# Nanobody substitutions at a bacterial nucleotidyltransferase domain

## The starting interface

The starting design is a 113-residue nanobody directed at a bacterial polymerase beta nucleotidyltransferase domain-containing protein. All structures and binding outcomes here are predictions, with no measurements behind them.

Target sequence: MINNDIKEIKDSLFSIAPYIFSNRPVLFAYLYGSYATGNVHPFSDLDIGVYIDDVPDLKYLELELSLSLEIDAKIESDVRTEVRIINNLPLVVIGNIITEGSLIYSINENIRVDFEVYVRKAYFDFLPVIRRYQNTYTDSAVC

Starting nanobody, numbered sequentially: DVQLVESGGGLVQPGGSLRLSCAASESISGIFLMAWYRQGPGEQRELVAVITQAGSTDYADSVKGRFTISRDNAKNMVYLLMSNLRPEDTAVYYCNRLSRGPWGQGTQVTVSS

Here is the predicted structure of the unmutated complex.
């Protein structure tokens, strides 16, 4: 897949996002993964993380699938969209999403800014634990 | 699981005020977003107000300017100050963290002359 095709898919996503998400219980959404970083392969998914309002747990898969199919239909591409609800993911995972990704939708920027600050604070608190683990493995591997 | 207990509802006349309280069984200081919801007779539950850990708020258009959400992380409490109440505000009010956790019993607010 060439860079122009990747750009066209991303531009289309940014264009349609307000229309898709504004009628759904979505507070904000991020493009992440290979399409956000540019490391796209022939079978790469279009990865989208959504932070949602109150939805019963039983409806999570239905919402994720419905959003994925609606985005696929409007993008008019062979790419497969994978929507994931991020509300209950580990904060480190969410931290990677907001760090690598691009904001594509938000209903309230003050709430979104507070969210990113909240996640980044927890992410920085966790970094010393990660570095200690990495140093332990590095020391063990250097023989 | 955080257990949430709503209180402070009651019967009030139009134009009146009430302050709802939500007591949490565990610390809420680590919970990003707390919210109040309401469910009127035969209606679906709707989001009324949200407040972040840092204190940013948002409100449903129907209550904007009349309702104020606040949170006291030290006391594990969330509040909803309701002013200039109308008959259409009649509902069971629930506190919850967004997208997770069981619902409490709620607290009934009835606005009637």
């Amino acid at each position: 897949m060439i860079n122009n095709d990747i750009k066209e898919i991303k531009d289309s996503l940014f264009s349609i996002a307000p229309y898709i998400f504004s009628n759904r219980p979505v507070l904000f959404a991020y493009l992440y993964g290979s399409y956000a970083t540019g490391n796209v392969h022939p079978f790469s998914d279009l990865d989208i993380g959504v932070y949602i309002d109150d939805v019963p747990d039983l409806k999570y898969l239905e919402l994720e699938l419905s959003l994925s199919l609606e985005i696929d239909a409007k993008i008019e591409s062979d790419v497969r969209t994978e929507v994931r609800i991020i509300n209950n993911l580990p904060l480190v995972v969410i931290g990677n999403i907001i760090t690598e990704g691009s904001l594509i939708y938000s209903i309230n920027e003050n709430i979104r800014v507070d969210f990113e600050v909240y996640v980044r604070k927890a992410y920085f608190d966790f970094l010393p634990v990660i570095r200690r683990y990495q140093n332990t493995y590095t020391d063990s591997a250097v023989c | 699981d955080v257990q949430l207990v709503e209180s402070g509802g009651g019967l009030v006349q139009p134009g009146g005020s009430l302050r709802l309280s939500c007591a949490a069984s565990e610390s809420i200081s680590g919970i990003f977003l707390m919210a109040w919801y309401r469910q009127g007779p035969g209606e679906q539950r709707e989001l009324v107000a949200v407040i972040t850990q840092a204190g940013s708020t948002d409100y449903a258009d129907s209550v904007k300017g009349r309702f104020t959400i606040s949170r006291d992380n030290a006391k594990n409490m969330v509040y909803l100050l309701m002013s200039n109440l109308r008959p259409e505000d009649t509902a069971v009010y629930y506190c919850n963290r967004l997208s997770r956790g069981p619902w409490g019993q709620g607290t009934q607010v009835t606005v009637s002359s």

The nanobody's CDR1 and CDR2 lie along a target helix running through Asn110 to Tyr118. Binder Phe32 sits between this helix and the target's strand residue Tyr51, while binder Thr52 and Ser56 hydrogen-bond to target Asp114. CDR3 and the framework meet the target's acidic loop at Asp53 and Asp54. Each step modifies the incumbent, the best design so far, and is compared with it.

## CDR2 and the acidic loop

Step 1 pairs Ser56Arg with Ser99Gln and is predicted to weaken binding sharply. In CDR2, Arg56 trades the serine's hydrogen bond to target Asp114 for a salt bridge. In CDR3, Gln99 loses the hydrogen bond to the target's Asp53 backbone. Short side chains may suit these close polar contacts better.

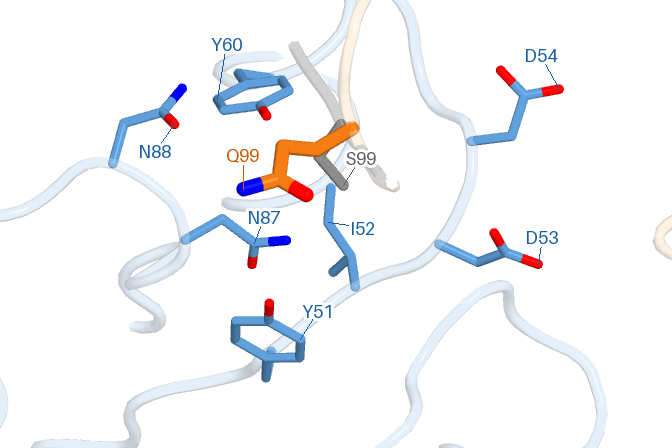
Ser99Gln near target Asp53, Asp54 and Asn87, with the old side chain gray, the new one orange and target residues blue. These views use one predicted model apiece and draw its polar contacts as dashes; the text goes by what most predictions agree on, which may be fewer bonds.

With Asp58Glu and Arg100Lys in step 2, computed binding goes down. Glu58 in CDR2 keeps the hydrogen bond to target Asn108. Lys100 in CDR3 forms a salt bridge with target Asp57, whereas the arginine only grazed target Asn88. These contacts do not explain the decline.

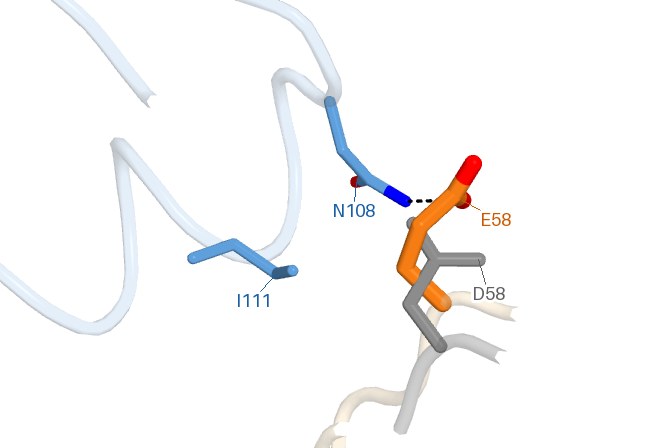
Asp58Glu beside target Asn108 and Ile111.

Step 3 introduces Leu33Tyr and Leu98Tyr, and predicted affinity decreases steeply. The variant has no reliable placement on the target. Leu33 in CDR1 had skimmed target Leu27, Tyr51 and Ile111, and Leu98 in CDR3 had rested against target Leu27 and Asp53. Two added rings may crowd this region.

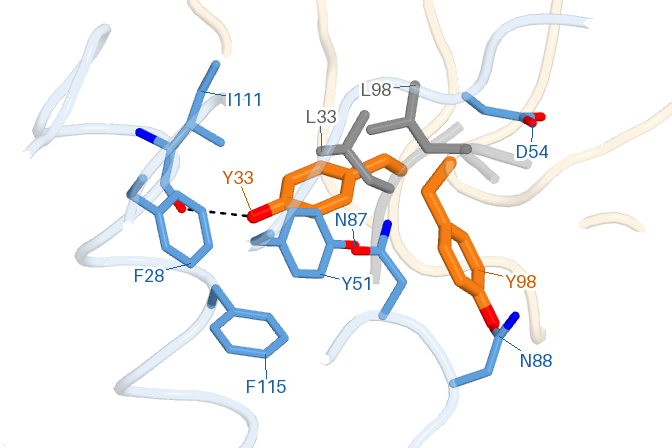
Leu98Tyr and Leu33Tyr with target Tyr51, Asn87, Ile111 and Phe115.

Step 4, Asp58Ser with Leu98Tyr, is computed to be unfavorable. Tyr98 extends to target Tyr51 and Ile52 and hydrogen-bonds to Ile52 and Asp53. However, binder Tyr37 loses its own bond to Asp53, and Ser58 gives up the bond to target Asn108. The new contacts may not repay those lost.

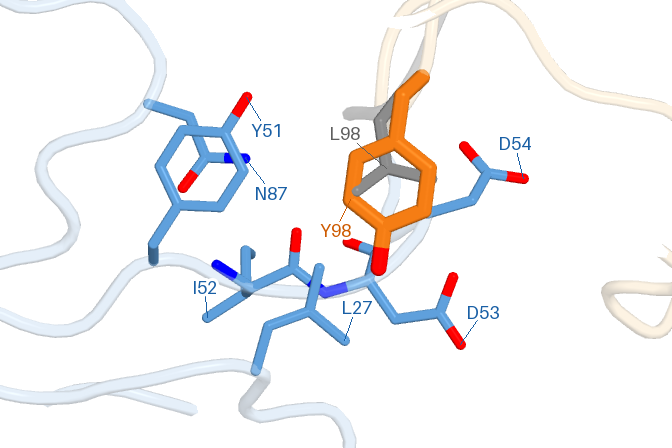
Leu98Tyr beside target Leu27, Tyr51, Ile52 and Asp53.

## The helix face and its margins

Phe32Tyr and Gln53Ile, in step 5, are predicted to weaken binding greatly, and the binding mode becomes uncertain. Phe32 had nestled among target Tyr51, Ile111, Asp114, Phe115 and Tyr118, with binder Gln53 also against Tyr118. A hydroxyl may be hard to accommodate in this largely hydrophobic site, although the branched Ile53 could also be responsible.

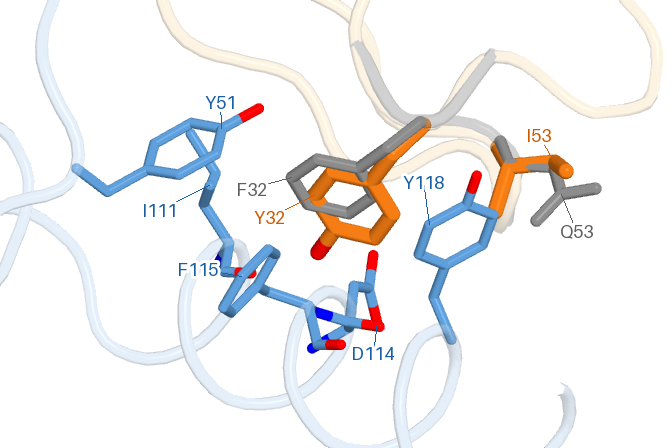
Phe32Tyr and Gln53Ile, superimposed on the earlier pose, with target Tyr51, Phe115 and Tyr118.

In step 6, Val50Met and Arg100Lys are predicted to strengthen binding. Val50 in CDR2 made only glancing contact with target Ile111, whereas Met50 lies against both Ile111 and Leu27, and binder Phe32 gives up its Ile111 contact. Lys100 has no persistent partner. Better hydrophobic filling by the flexible methionine is a plausible but unisolated cause. Both substitutions enter the incumbent.

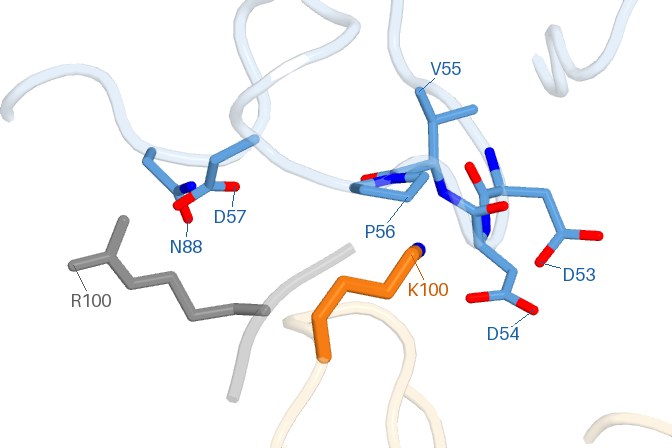
Arg100Lys near target Asp54, Asp57 and Asn88.

Step 7 combines Asp58Asn with Leu98Tyr, and predicted affinity decreases. Asn58 retains the hydrogen bond to target Asn108 and adds contact with Ile111. Tyr98 only brushes target Tyr51, Asp53 and Asn87, where leucine sat firmly against Asp53. The ring may seat poorly here, though removal of the charge at position 58 could also matter.

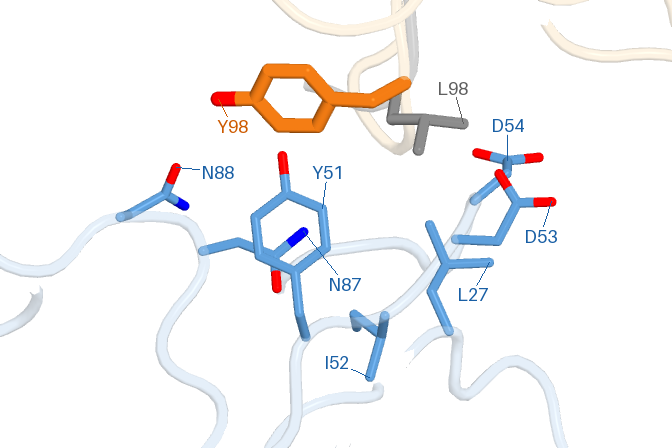
Leu98Tyr near target Tyr51, Asp53 and Asn87.

Step 8 brings Phe32Trp and Thr52Asn, and computed binding goes down markedly. No dependable pose emerges. Both positions face the target helix: Phe32 had met Phe115 and Tyr118, while Thr52 had offered both contact with Ile111 and a hydrogen bond to Asp114. Asparagine lacks threonine's methyl group and places its polar atoms differently, but the effects of the two changes cannot be separated.

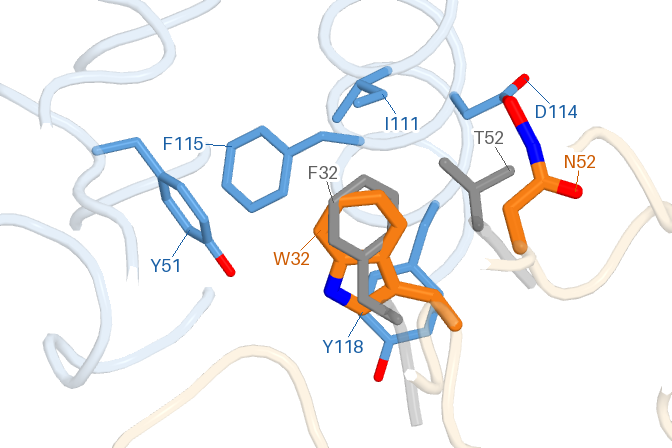
Phe32Trp and Thr52Asn with target Tyr51, Ile111, Asp114 and Tyr118.

Thr52Gly with Lys100Thr, step 9, is computed to be unfavorable. Gly52 loses the hydrogen bond to target Asp114 and most contact with Ile111. Binder Leu33 and Ser56 take up contact with Ile111, and the binder's Ala54 backbone bonds to Asp114, apparently without compensating. Neither residue at position 100 engages the target steadily, which points tentatively to the missing Thr52.

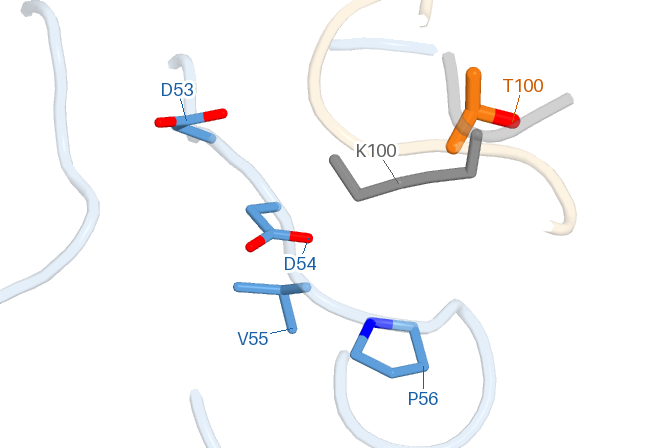
Lys100Thr near target Asp53, Asp54, Val55 and Pro56.

In step 10, Phe32Tyr and Thr52Gly produce a large decrease in predicted affinity. Tyr32 keeps target Phe115 and Tyr118 and reaches Val119, but leaves Tyr51 and Asp114. Gly52 again lacks threonine's contacts, while the backbone of binder Gln53 and Ala54 bonds to Asp114. The loss is larger than in step 9, suggesting an added cost when the ring no longer bridges strand and helix.

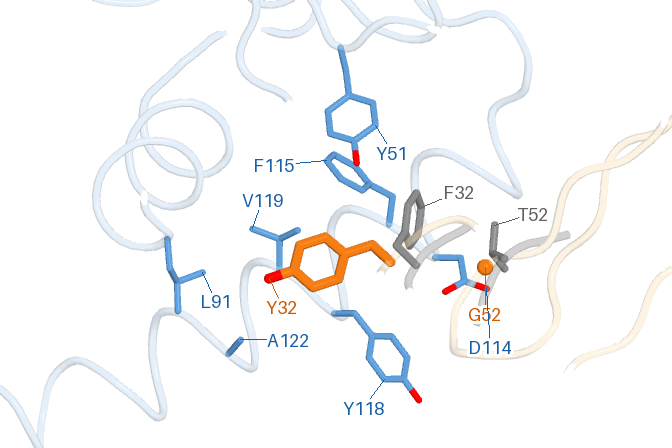
Phe32Tyr and Thr52Gly with target Tyr51, Asp114, Phe115, Tyr118 and Val119.

## The strands and the aromatic cluster

Step 11, Leu33Asp with Leu98Phe, is computed to be strongly unfavorable and leaves the pose unresolved. Leu33 had lightly contacted target Leu27, Tyr51 and Ile111, so a carboxylate there may be costly to strip of water. Phe98 also puts a rigid ring where leucine met target Asp53.

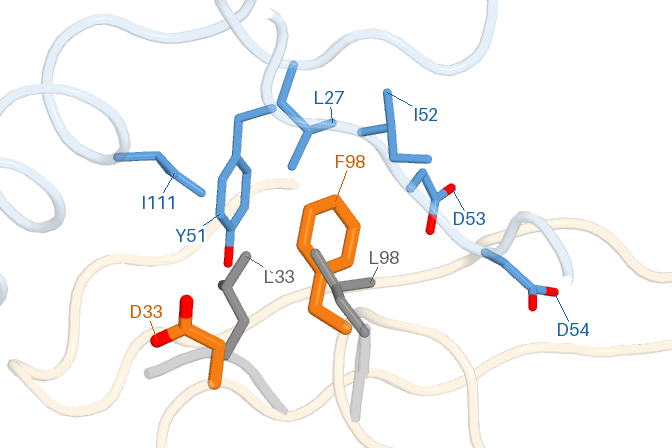
Leu98Phe and Leu33Asp, overlaid on the earlier pose, with target Leu27, Tyr51, Asp53 and Ile111.

With Phe32Trp and Gly55Ser in step 12, predicted affinity increases. Trp32 keeps target Tyr51, Phe115 and Tyr118, exchanges Asp114 for Phe28 and Ile111, and hydrogen-bonds to Tyr51. Ser55 in CDR2 has no lasting contact, where glycine grazed target Asp114. Binder Leu98, Ser99 and Lys100 gain contacts with target Tyr51, the Asp54 backbone and Asn88, respectively, while binder Met50 leaves Leu27 and Gln53 leaves Tyr118.

The larger indole probably fills the aromatic cluster better. If so, the outcome of step 8 may reflect Asn52 or its combination with tryptophan. Trp32 and Ser55 are both carried forward.

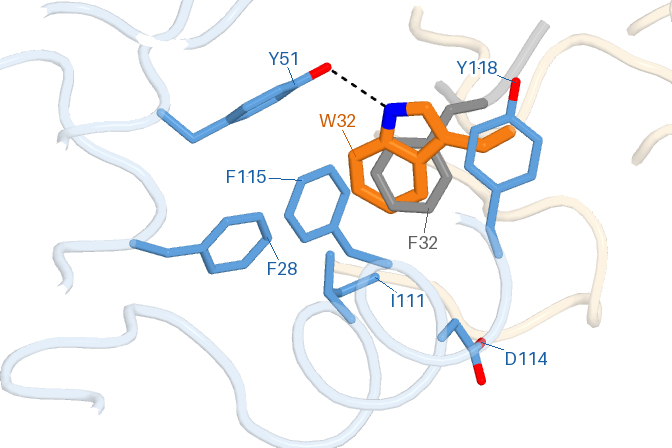
Phe32Trp among target Phe28, Tyr51, Ile111, Phe115 and Tyr118.

Step 13 makes Ala54Asp and Leu98Lys, which are predicted to weaken binding severely. The complex cannot be modelled with confidence. Binder Ala54 in CDR2 lay close to target Asp114, so an aspartate risks repulsion. Lys98 might complement target Asp53, but it replaces a leucine that also covered Leu27 and Tyr51.

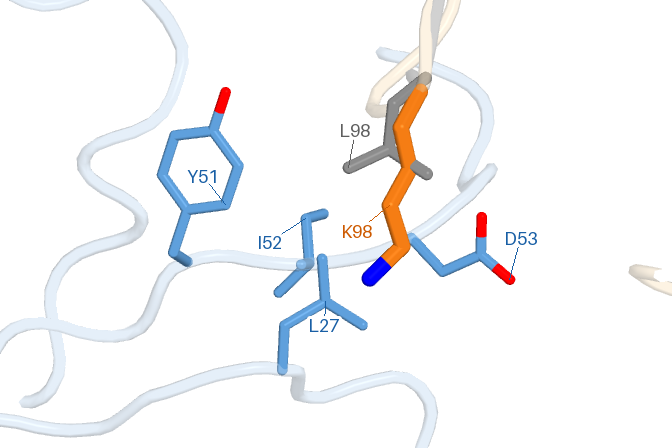
Leu98Lys, laid onto the earlier pose, with target Leu27, Tyr51, Ile52 and Asp53.

For Trp32Arg and Thr57Val in step 14, computed binding goes down sharply, with no trustworthy pose. Thr57 in CDR2 had only marginal contact with target Asn108 and Ile111. The likelier cause is the exchange of the indole for a charged chain amid target Phe28, Tyr51, Phe115 and Tyr118.

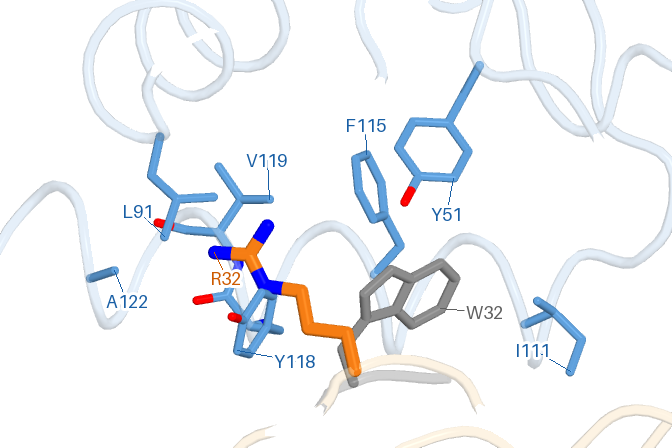
Trp32Arg, superimposed on the earlier pose, with target Tyr51, Ile111, Phe115 and Tyr118.

Step 15 pairs Trp32Phe with Ala54Ser, and predicted affinity decreases substantially. Phe32 contacts target Asp114, Phe115 and Tyr118 but loses Phe28, Tyr51 and Ile111. Binder Met50 and Gln53 regain their contacts with Leu27 and Tyr118, while Ser99 loses its bond to the target's Asp54 backbone. Ser54, like alanine, only skims target Asp114. With Ser55 still present, this supports tryptophan as the main contributor in step 12, without isolating it.

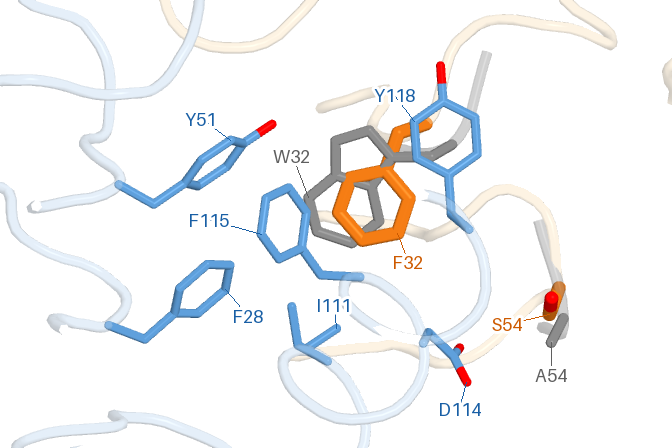
Trp32Phe and Ala54Ser with target Phe28, Tyr51, Asp114, Phe115 and Tyr118.

## The overall interface

The best design comes from step 12 and carries Phe32Trp, Val50Met, Gly55Ser and Arg100Lys. Its computed binding is far stronger than the starting design's, and its interface is predicted with confidence.

Final sequence: DVQLVESGGGLVQPGGSLRLSCAASESISGIWLMAWYRQGPGEQRELVAMITQASSTDYADSVKGRFTISRDNAKNMVYLLMSNLRPEDTAVYYCNRLSKGPWGQGTQVTVSS

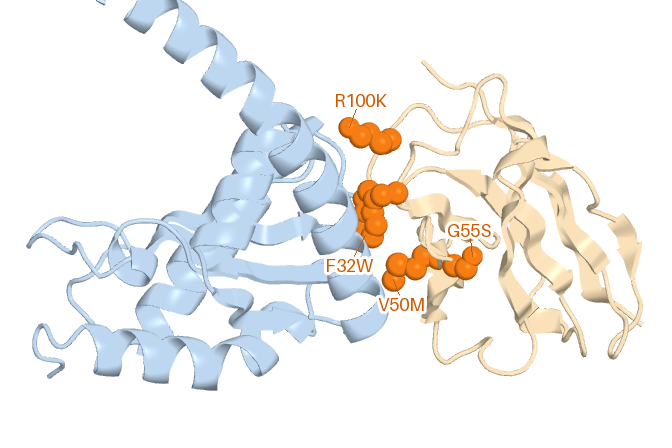
The final complex, with the target pale blue, the binder pale orange and side chains that differ from the start as orange spheres.

The predictions favor a large aromatic residue at binder position 32 that spans the target's strands and helix, with tryptophan also bonding to Tyr51. They favor a flexible hydrophobic chain at position 50, where methionine meets target Ile107 in the final model. Along the helix, the preferred design has small hydroxyl residues, Thr52 and Ser56, bonding to target Asp114, with binder Asp58 engaging target Asn108.

Toward the acidic loop, the predictions favor binder Leu98 against target Leu27, Tyr51 and Asp53, and a short Ser99 bonding to the loop backbone. Binder Lys100 reaches target Asn88. The framework completes the interface, with Tyr37 and Leu47 at target Asp53, Trp103 against Asp54, and Arg45 forming a salt bridge with Asp54.

Variants fare worse with tyrosine or arginine at binder position 32, tyrosine or aspartate at 33, glycine or asparagine at 52, aspartate at 54, any tested replacement at 58, or a ring or lysine at 98. Because every substitution has a partner, these cautions remain inferences. Overall, the predictions favor close hydrophobic fit and retained hydrogen bonds, and an added salt bridge does not ensure a gain.